# Minibinder design against an Acholeplasmataceae phosphoesterase

The target is a phosphoesterase from Acholeplasmataceae, or possibly one domain of it.

Target sequence: MKILITGDIHGKLDLLEQVIEKHPDIDYHLNTGDLSISIKDISQNDIIAVKGNADIYVTLPESRILNIDNEVIYLTHGHIENVKYGLNKLREKAKLQKATICIFGHTHKPLIELYDDILYLNPGSLKEAQHLIHIL

Starting minibinder: MFLKNLNGLTYSELVTRAKIQQAAANGGPKAKIRFRDKKDGREYLFKEFAKKDGSVERAKFIDLETKEERELSLDEVEAI

The predicted pose of the binder on its target:
Amino acid sequence: MKILITGDIHGKLDLLEQVIEKHPDIDYHLNTGDLSISIKDISQNDIIAVKGNADIYVTLPESRILNIDNEVIYLTHGHIENVKYGLNKLREKAKLQKATICIFGHTHKPLIELYDDILYLNPGSLKEAQHLIHIL
Amino acid sequence: MFLKNLNGLTYSELVTRAKIQQAAANGGPKAKIRFRDKKDGREYLFKEFAKKDGSVERAKFIDLETKEERELSLDEVEAI
């Protein structure tokens, strides 16, 4: 099982497409929001996305619960959880949802943290080149 | 200091990297977080990264049995 994780694209569709082309064998593409690309481009690229604070003109959910293999993934942008001010709200929501993995963005800072048996991941932005995590 | 280059890692490798960061932040061997060499099964404590720039994925570990220091790639170990 291979999962591509991206976030905070901010309209850089050409760069996103280059990243996708590098990974033709992925099973899922999860995105943390702030894509600033059309819903047509999201759909055509098979992106499972959530709504970021910059995604004003598209209809996307604010968060998702995904069951992939034996993992429960909580996917959110993080602006609602105020992640720029600390992770307390994010951790409360992830625990409430019984997540095993929590994927978020918004800070543009790559992050990996294990807290209370939940793995927290932030891919950063595309310009940070932190955008592929394999989950087996 | 956060680890860089998280591309192409499995779930187990991500957990291992997160635990290495915890050990580094909590006094290295004093954190008492254990790691196992994937090939020979020997157990270690994390001591320190081999280089400060974060681009080198090697670290110094202390063998739990012999107390000798060994430099290993982060890909060679798994948290236990």
């Amino acid at each position: 099982m291979k999962i591509l994780i991206t976030g905070d694209i901010h309209g850089k569709l050409d760069l996103l497409e280059q990243v996708i082309e590098k990974h033709p064998d992925i099973d899922y593409h999860l995105n943390t929001g702030d894509l600033s690309i059309s819903i047509k481009d999201i759909s055509q690229n098979d992106i499972i996305a959530v709504k970021g604070n910059a995604d004003i003109y598209v209809t996307l959910p604010e968060s998702r619960i995904l069951n992939i293999d034996n993992e429960v993934i909580y996917l959110t942008h993080g602006h609602i959880e105020n992640v720029k001010y600390g992770l307390n709200k994010l951790r409360e929501k992830a625990k409430l949802q019984k997540a095993t993995i929590c994927i978020f963005g918004h800070t543009h800072k790559p992050l990996i943290e294990l807290y209370d048996d939940i793995l927290y991941l932030n891919p950063g932005s595309l310009k940070e080149a932190q955008h592929l995590i394999h989950i087996l | 200091m956060f680890l860089k280059n998280l591309n192409g890692l499995t779930y187990s490798e991500l957990v291992t990297r997160a635990k290495i960061q915890q050990a580094a932040a909590n006094g290295g061997p004093k954190a008492k977080i254990r790691f196992r060499d994937k090939k020979d099964g020997r157990e270690y404590l994390f001591k320190e990264f081999a280089k400060k720039d974060g681009s080198v994925e090697r670290a110094k570990f202390i063998d739990l049995e012999t107390k000798e220091e060994r430099e290993l790639s982060l890909d060679e170990v798994e948290a236990i």

All structures and binding outcomes here come from prediction, and none is measured.

Round 1. The starting design is the first template, the running best on which changes are made. It receives K4M, N5S and Y11R. Loop residues K4 and N5 graze target Q130, while Y11, in the first helix, rests against target I101 and L119. Predicted binding is weaker, and the template stays. The variant has no reliable placement on the target, so its contacts cannot explain the loss.

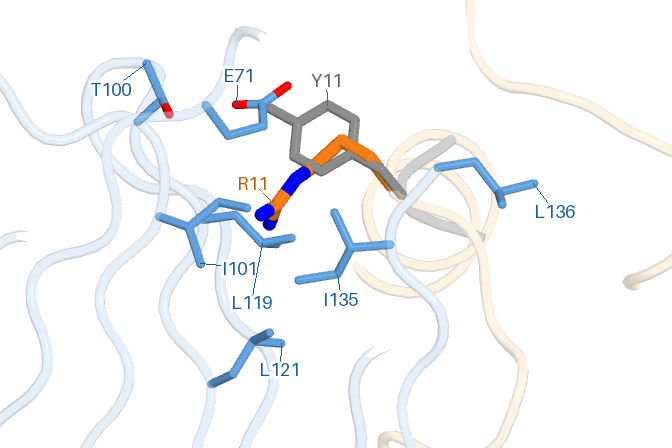
Y11R near target E71, I101 and L119, overlaid on the template's pose, with the old side chain gray, the new one orange and target residues blue. Throughout, dashed lines are the polar contacts of just the one model drawn; a bond that most other predictions lack is treated as absent in the text.

Round 2. The changes are K4R, N5Q, K19H and Q22L. Besides the light loop contacts with target Q130, this involves helix residues K19, which leans on target L114, and Q22, which hydrogen-bonds to its backbone. The variant is predicted to bind far worse and is dropped. Its position is uncertain. A leucine side chain cannot donate a hydrogen bond, which may be part of the cost.

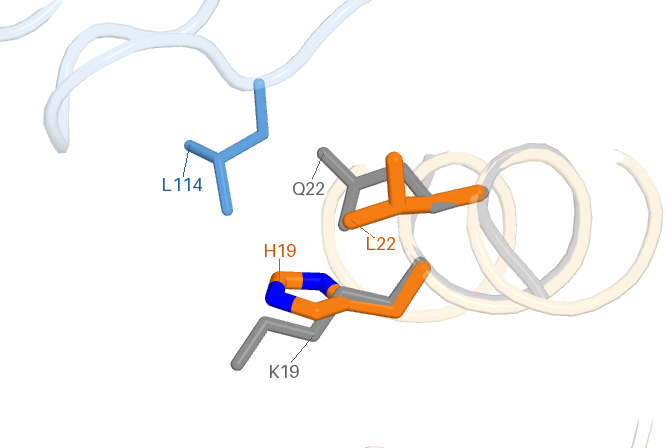
Q22L and K19H beside target L114, with the variant laid onto the template's pose.

Round 3. G8N, L9R and Y11W come together. In the loop, G8 brushes target H134 and L9 brushes I133 through I135; Y11 lies on target I101 and L119. The predicted effect is strongly negative, leaving the template as it is. No dependable complex emerges. All three side chains grow, so crowding is one possible cause.

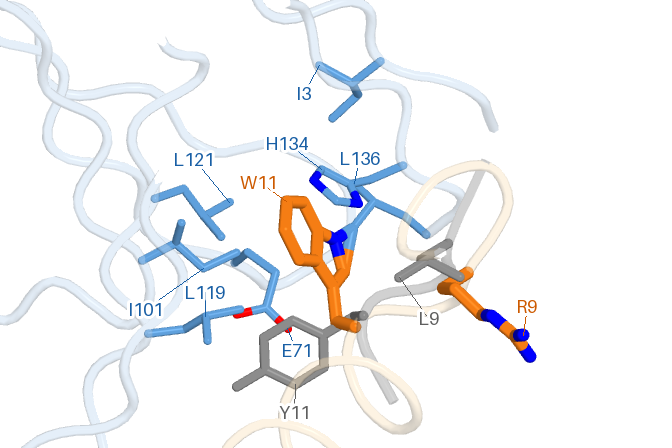
Y11W and L9R with target I101, L119, L121 and H134.

Round 4. This round makes L9T, R17L and A18N. L9 lightly meets the target's C-terminal segment. On the helix, R17 skims target I112, and A18 sits against the strand formed by target I112, E113 and L114. The set is predicted to diminish binding sharply and is discarded. With no trustworthy pose to inspect, one guess is that the larger, polar asparagine fits badly where alanine lies close to the strand.

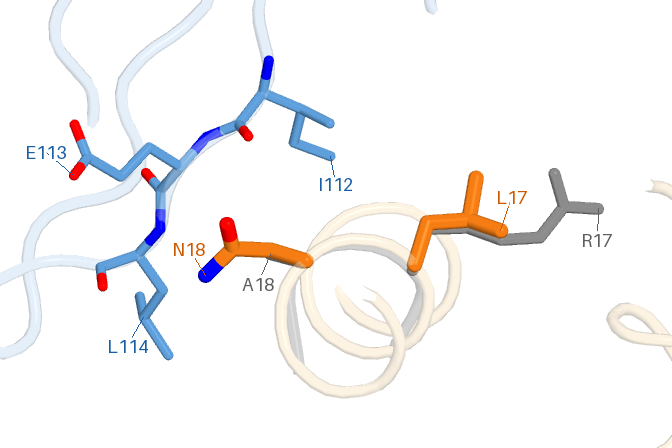
A18N and R17L, superimposed on the template's pose, by target I112, E113 and L114.

Round 5. The changes are L6D, Y11R and D40T. L6 contacts target I112 and makes a backbone hydrogen bond to Q130, Y11 covers target I101 and L119, and loop residue D40 has no lasting partner. Predicted binding is stronger, and this becomes the template. The binder repositions, placing D6 against target H23. R11 keeps the contact with target L119 and adds a salt bridge to E71 and a hydrogen bond to the D117 backbone. Binder L9 gains backbone hydrogen bonds with target H134 and I135, and L14 reaches H134, while the N7–L132, K19–L114 and Q21–I112 binder–target interactions fade. Arginine plausibly suits this spot because its stem can cover a leucine while its tip reaches an acid. Y11R also appears in round 1, however, so any benefit seems to depend on the accompanying changes.

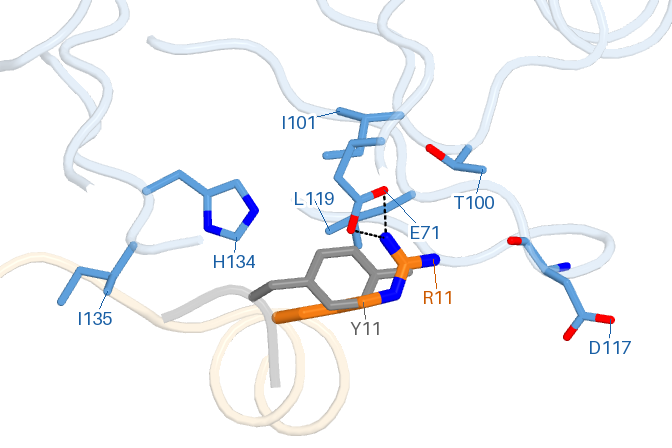
Y11R among target E71, I101, D117 and L119.

Round 6. M1L, L3Q and N7P alter the N-terminal loop. M1 grazes target P110, L3 nestles among target P110, I112, P123, H131 and L132, and N7 lightly meets target K2 and I135. Predicted binding is essentially unchanged, so the template is kept. L1 and Q3 hold no persistent contacts, P7 stays peripheral, and binder K4 picks up target A129. Losing so much contact at so little cost suggests that L3 is not an anchor.

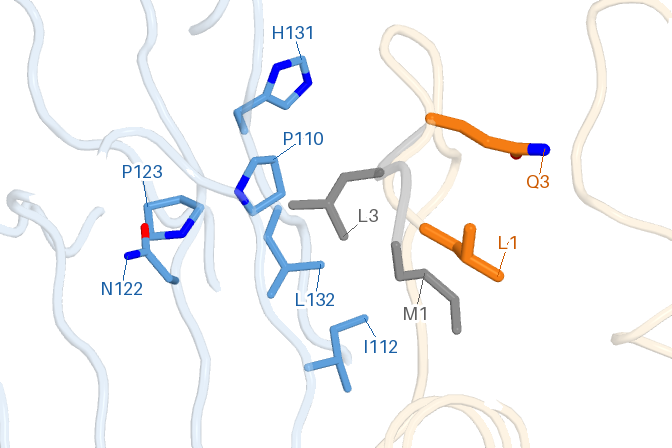
L3Q and M1L near target P110, I112, P123 and H131.

Round 7. K4M, N5S and Q21N are applied. K4 and N5 have no consistent partners in this template, and helix residue Q21 only skims target I112. The predicted effect is positive, and all three carry forward. M4 settles against target H131, S5 brushes I133, and N21 hydrogen-bonds to the I112 backbone. Binder V15 also meets target L119. Methionine probably offers a useful nonpolar surface, and the shorter amide may sit at a better distance from the strand. K4M and N5S belong to the weaker variant of round 1 too, so context again seems to matter.

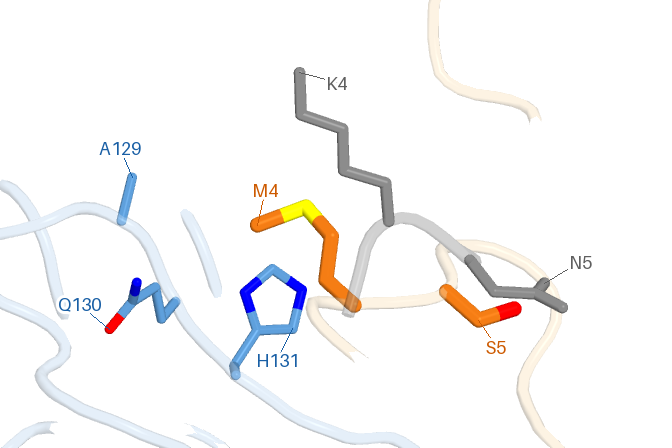
K4M and N5S alongside target A129, Q130 and H131.

Round 8. The changes are L9A, L14N and A18D. L9 makes backbone hydrogen bonds along target I133 to I135. On the helix, L14 lies among target I112, L119, L121 and H134, and A18 faces target I112 to L114. Predicted binding is much weaker, and the template stands. The variant cannot be placed with confidence. Polar groups at 14 and 18 would be costly to bury on this greasy patch, and D18 might also repel target E113.

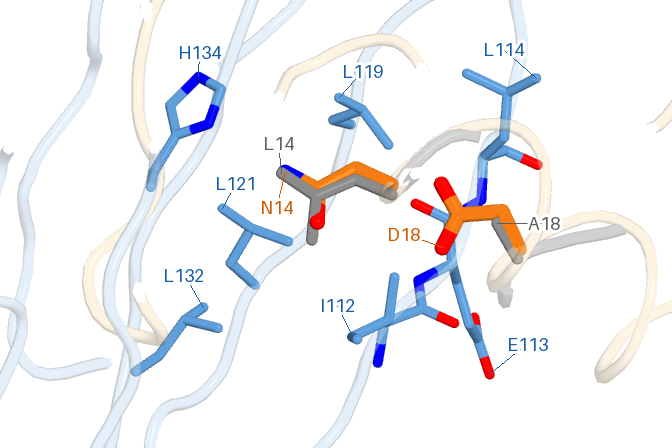
A18D and L14N, overlaid on the template's pose, with target I112, E113, L114, L119 and L121.

Round 9. This round makes M4Q, N7D and N21R. M4 rests on target H131, N7 grazes I135, and N21 bonds to the I112 backbone. The variant is predicted to bind much worse and is set aside. Q4 and D7 find no stable partners, and R21 only skims target I112. The side-chain contacts gained at 4 and 21 in round 7 vanish together, which supports their value without separating them.

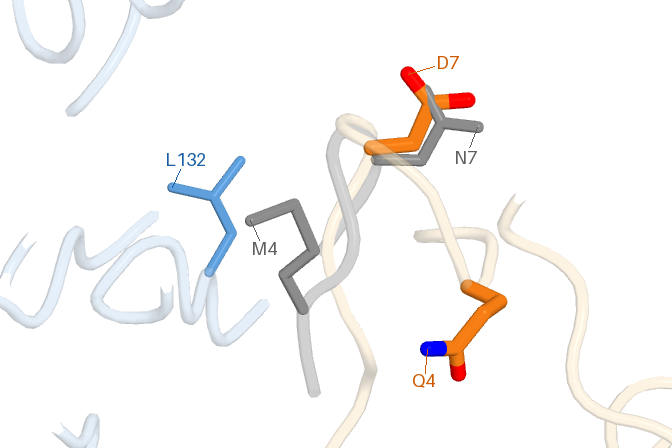
M4Q and N7D near target L132, with the old binder laid onto the new pose.

Round 10. N7D, L9I, L14Y and A18G are combined. N7 is marginal at target I135, L9 pairs with the target's C-terminal backbone, and L14 and A18 cover the patch around target I112. These changes are predicted to diminish binding greatly, and none is kept. No convincing pose results. Tyrosine may be too bulky for the leucine's place, while glycine removes a contacting methyl group and tends to destabilize helices.

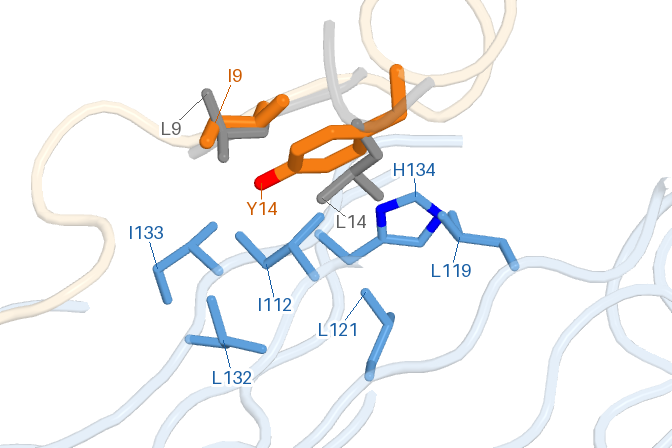
L14Y and L9I with target I112, L119, L121, I133 and H134.

Round 11. The changes are L3W, S5L and K19L. L3 now contacts target P110, S5 brushes I133, and K19 brushes L114. The predicted effect is strongly negative, so the template remains. The binder moves to a different position, where W3 has no regular partner, L5 lies on target H131, and L19 still only grazes L114. The larger loop residues may disturb the fit, though the contacts do not settle the cause.

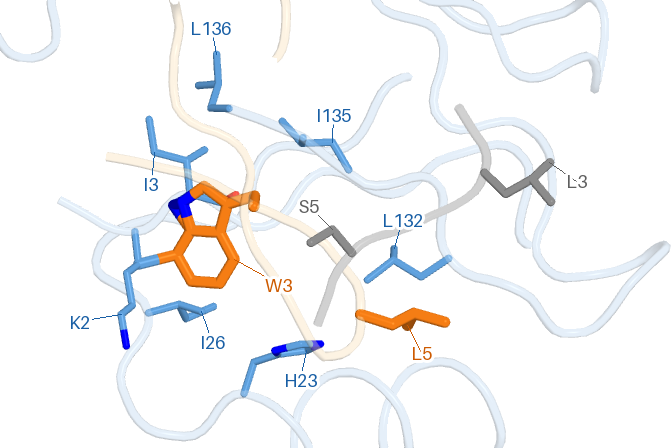
L3W and S5L near target H23, L132 and I135, with the old binder superimposed on the new pose.

Round 12. L9I, L14N and A18H replace the loop leucine that pairs with target I133 to I135 and the two helix residues lying over target I112 and its neighbors. Predicted binding is far weaker, and the variant is dropped. Its placement is unresolved. As in round 8, a likely problem is polar side chains facing a hydrophobic surface, with histidine adding bulk as well.

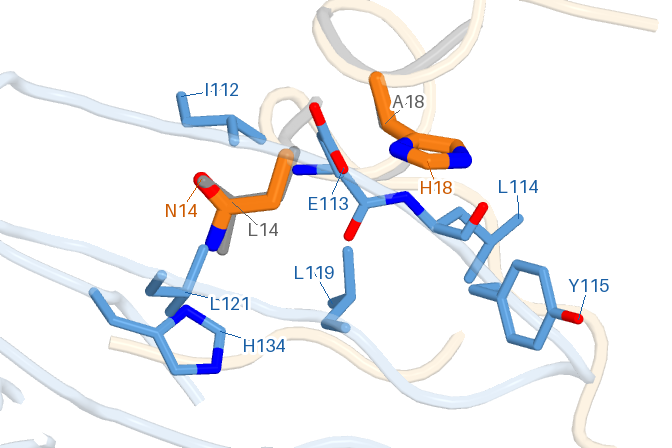
A18H and L14N, laid onto the template's pose, by target I112, L114, L119 and L121.

Round 13. This round makes F2L, L3R, G8A and L74V, all in loops. F2 grazes target L132, L3 contacts P110, G8 grazes I133 and I135, and L74 has no lasting target contact. The set is predicted to boost binding and becomes the template. In the adjusted pose, L2 skims target I112, R3 retains P110, A8 presses against L132 and H134, and V74 stays unengaged. Binder M4 reaches target L121, and S5 and L9 form backbone-to-backbone hydrogen bonds with target L132 and H134. The gain may come from the loop lying more snugly along this strand, but no single change can be credited.

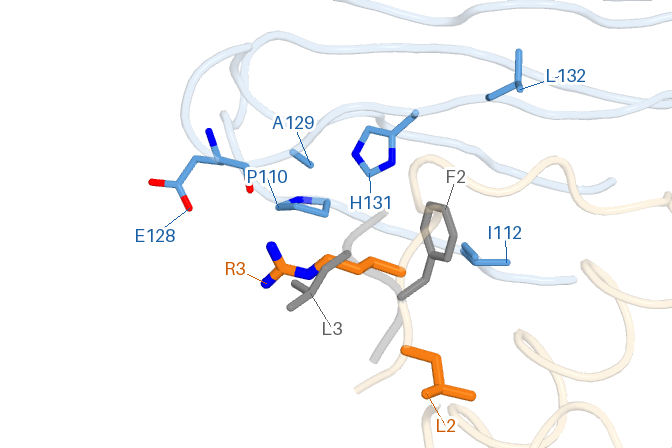
L3R and F2L near target P110, I112, H131 and L132.

Round 14. The changes are R17A, E65K and D75S. R17 lies against target I112, while loop residues E65 and D75 have no steady partners. The variant is predicted to bind worse and is not adopted. A17 still meets target I112, and K65 and S75 remain unengaged. Alanine may cover I112 less fully than arginine's long stem, but the contacts give no clear explanation.

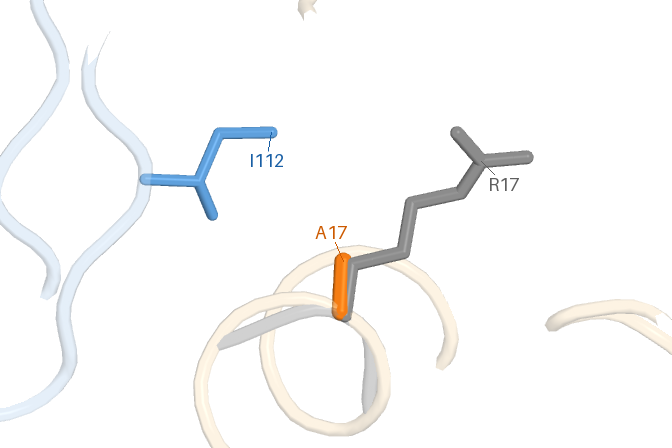
R17A next to target I112.

Round 15. L2A, L9V and L14K come together. L2 skims target I112, L9 pairs with the H134 backbone, and L14 sits among target I112, L119, L121 and I133. The predicted effect is heavily negative, and the template is retained. There is no reliable pose, but burying a lysine's charge among these hydrophobic residues is a likely penalty.

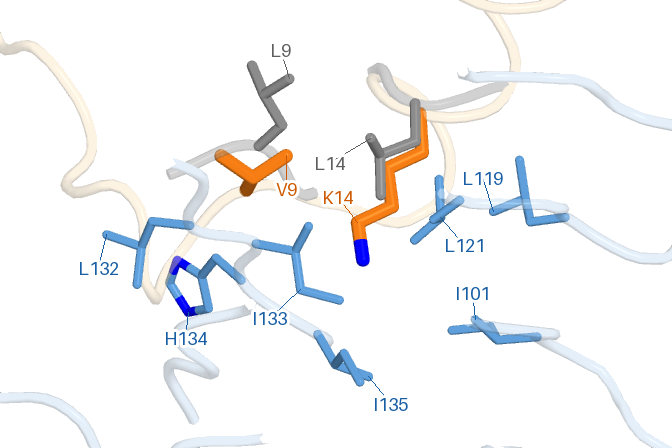
L14K and L9V, overlaid on the template's pose, with target L119, L121, I133 and H134.

Round 16. The changes are L2K, S5A, D6H and K19F. L2 and K19 lightly meet target I112 and L114, respectively. S5 pairs with the target's L132 backbone, and D6 contacts target H23 and Q130, bonding to the latter's backbone. Predicted binding drops steeply, so the template stays. The variant's position is uncertain. Alanine and histidine can make the same backbone bonds in principle, so the cause may lie in loop shape or side-chain fit.

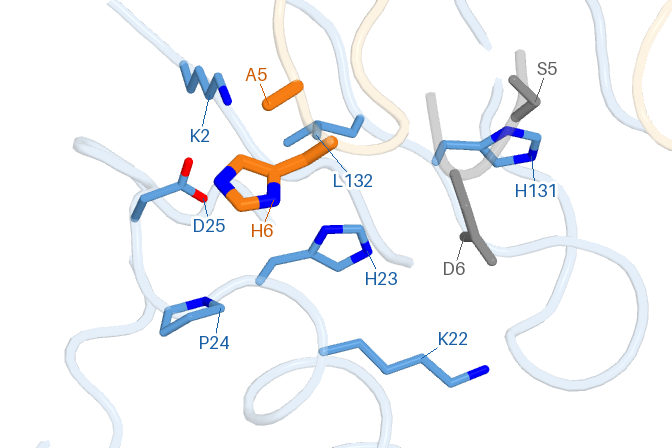
D6H and S5A, laid onto the template's pose, near target K22, H23, H131 and L132.

The best design is the template from round 13. It carries F2L, L3R, K4M, N5S, L6D, G8A, Y11R, Q21N, D40T and L74V, has a confidently modelled interface, and is predicted to bind far better than the start.

Final sequence: MLRMSDNALTRSELVTRAKINQAAANGGPKAKIRFRDKKTGREYLFKEFAKKDGSVERAKFIDLETKEERELSVDEVEAI

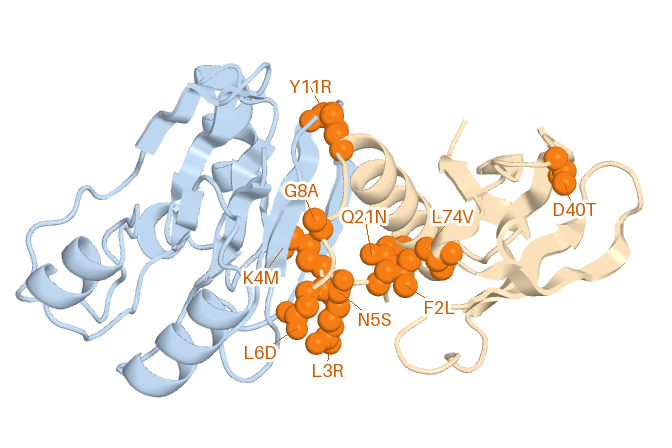
The final complex, with the target pale blue, the binder pale orange and side chains that differ from the start as orange spheres.

The predictions favor a binder that covers the target's hydrophobic strand surface at I112, L119, L121 and I133. Binder M4 and L14 supply medium-sized nonpolar side chains there, V15 adds contact with target L119, and the small A18 lies close against target I112 to L114. R17 also leans on target I112.

Around that patch, the predictions favor polar anchors: an arginine at binder position 11 that reaches target E71 and the D117 backbone, and a short amide at 21 for the I112 backbone. The binder's N-terminal loop follows the target's C-terminal segment, with D6, S5 and L9 pairing with the backbone of target Q130, L132 and H134, and a small A8 fitting against L132 and H134. Position 3 appears more tolerant.

The predictions argue against polar, charged or bulky residues at 14 and 18, glycine at 18, and replacing L9. Every variant altering these positions is predicted to bind far worse, although changes at 14 or 18 always come with one at 9, so their separate costs are unknown. Changes are best judged in context, since K4M, N5S and Y11R together weaken predicted binding in the starting design, yet all appear in the best one.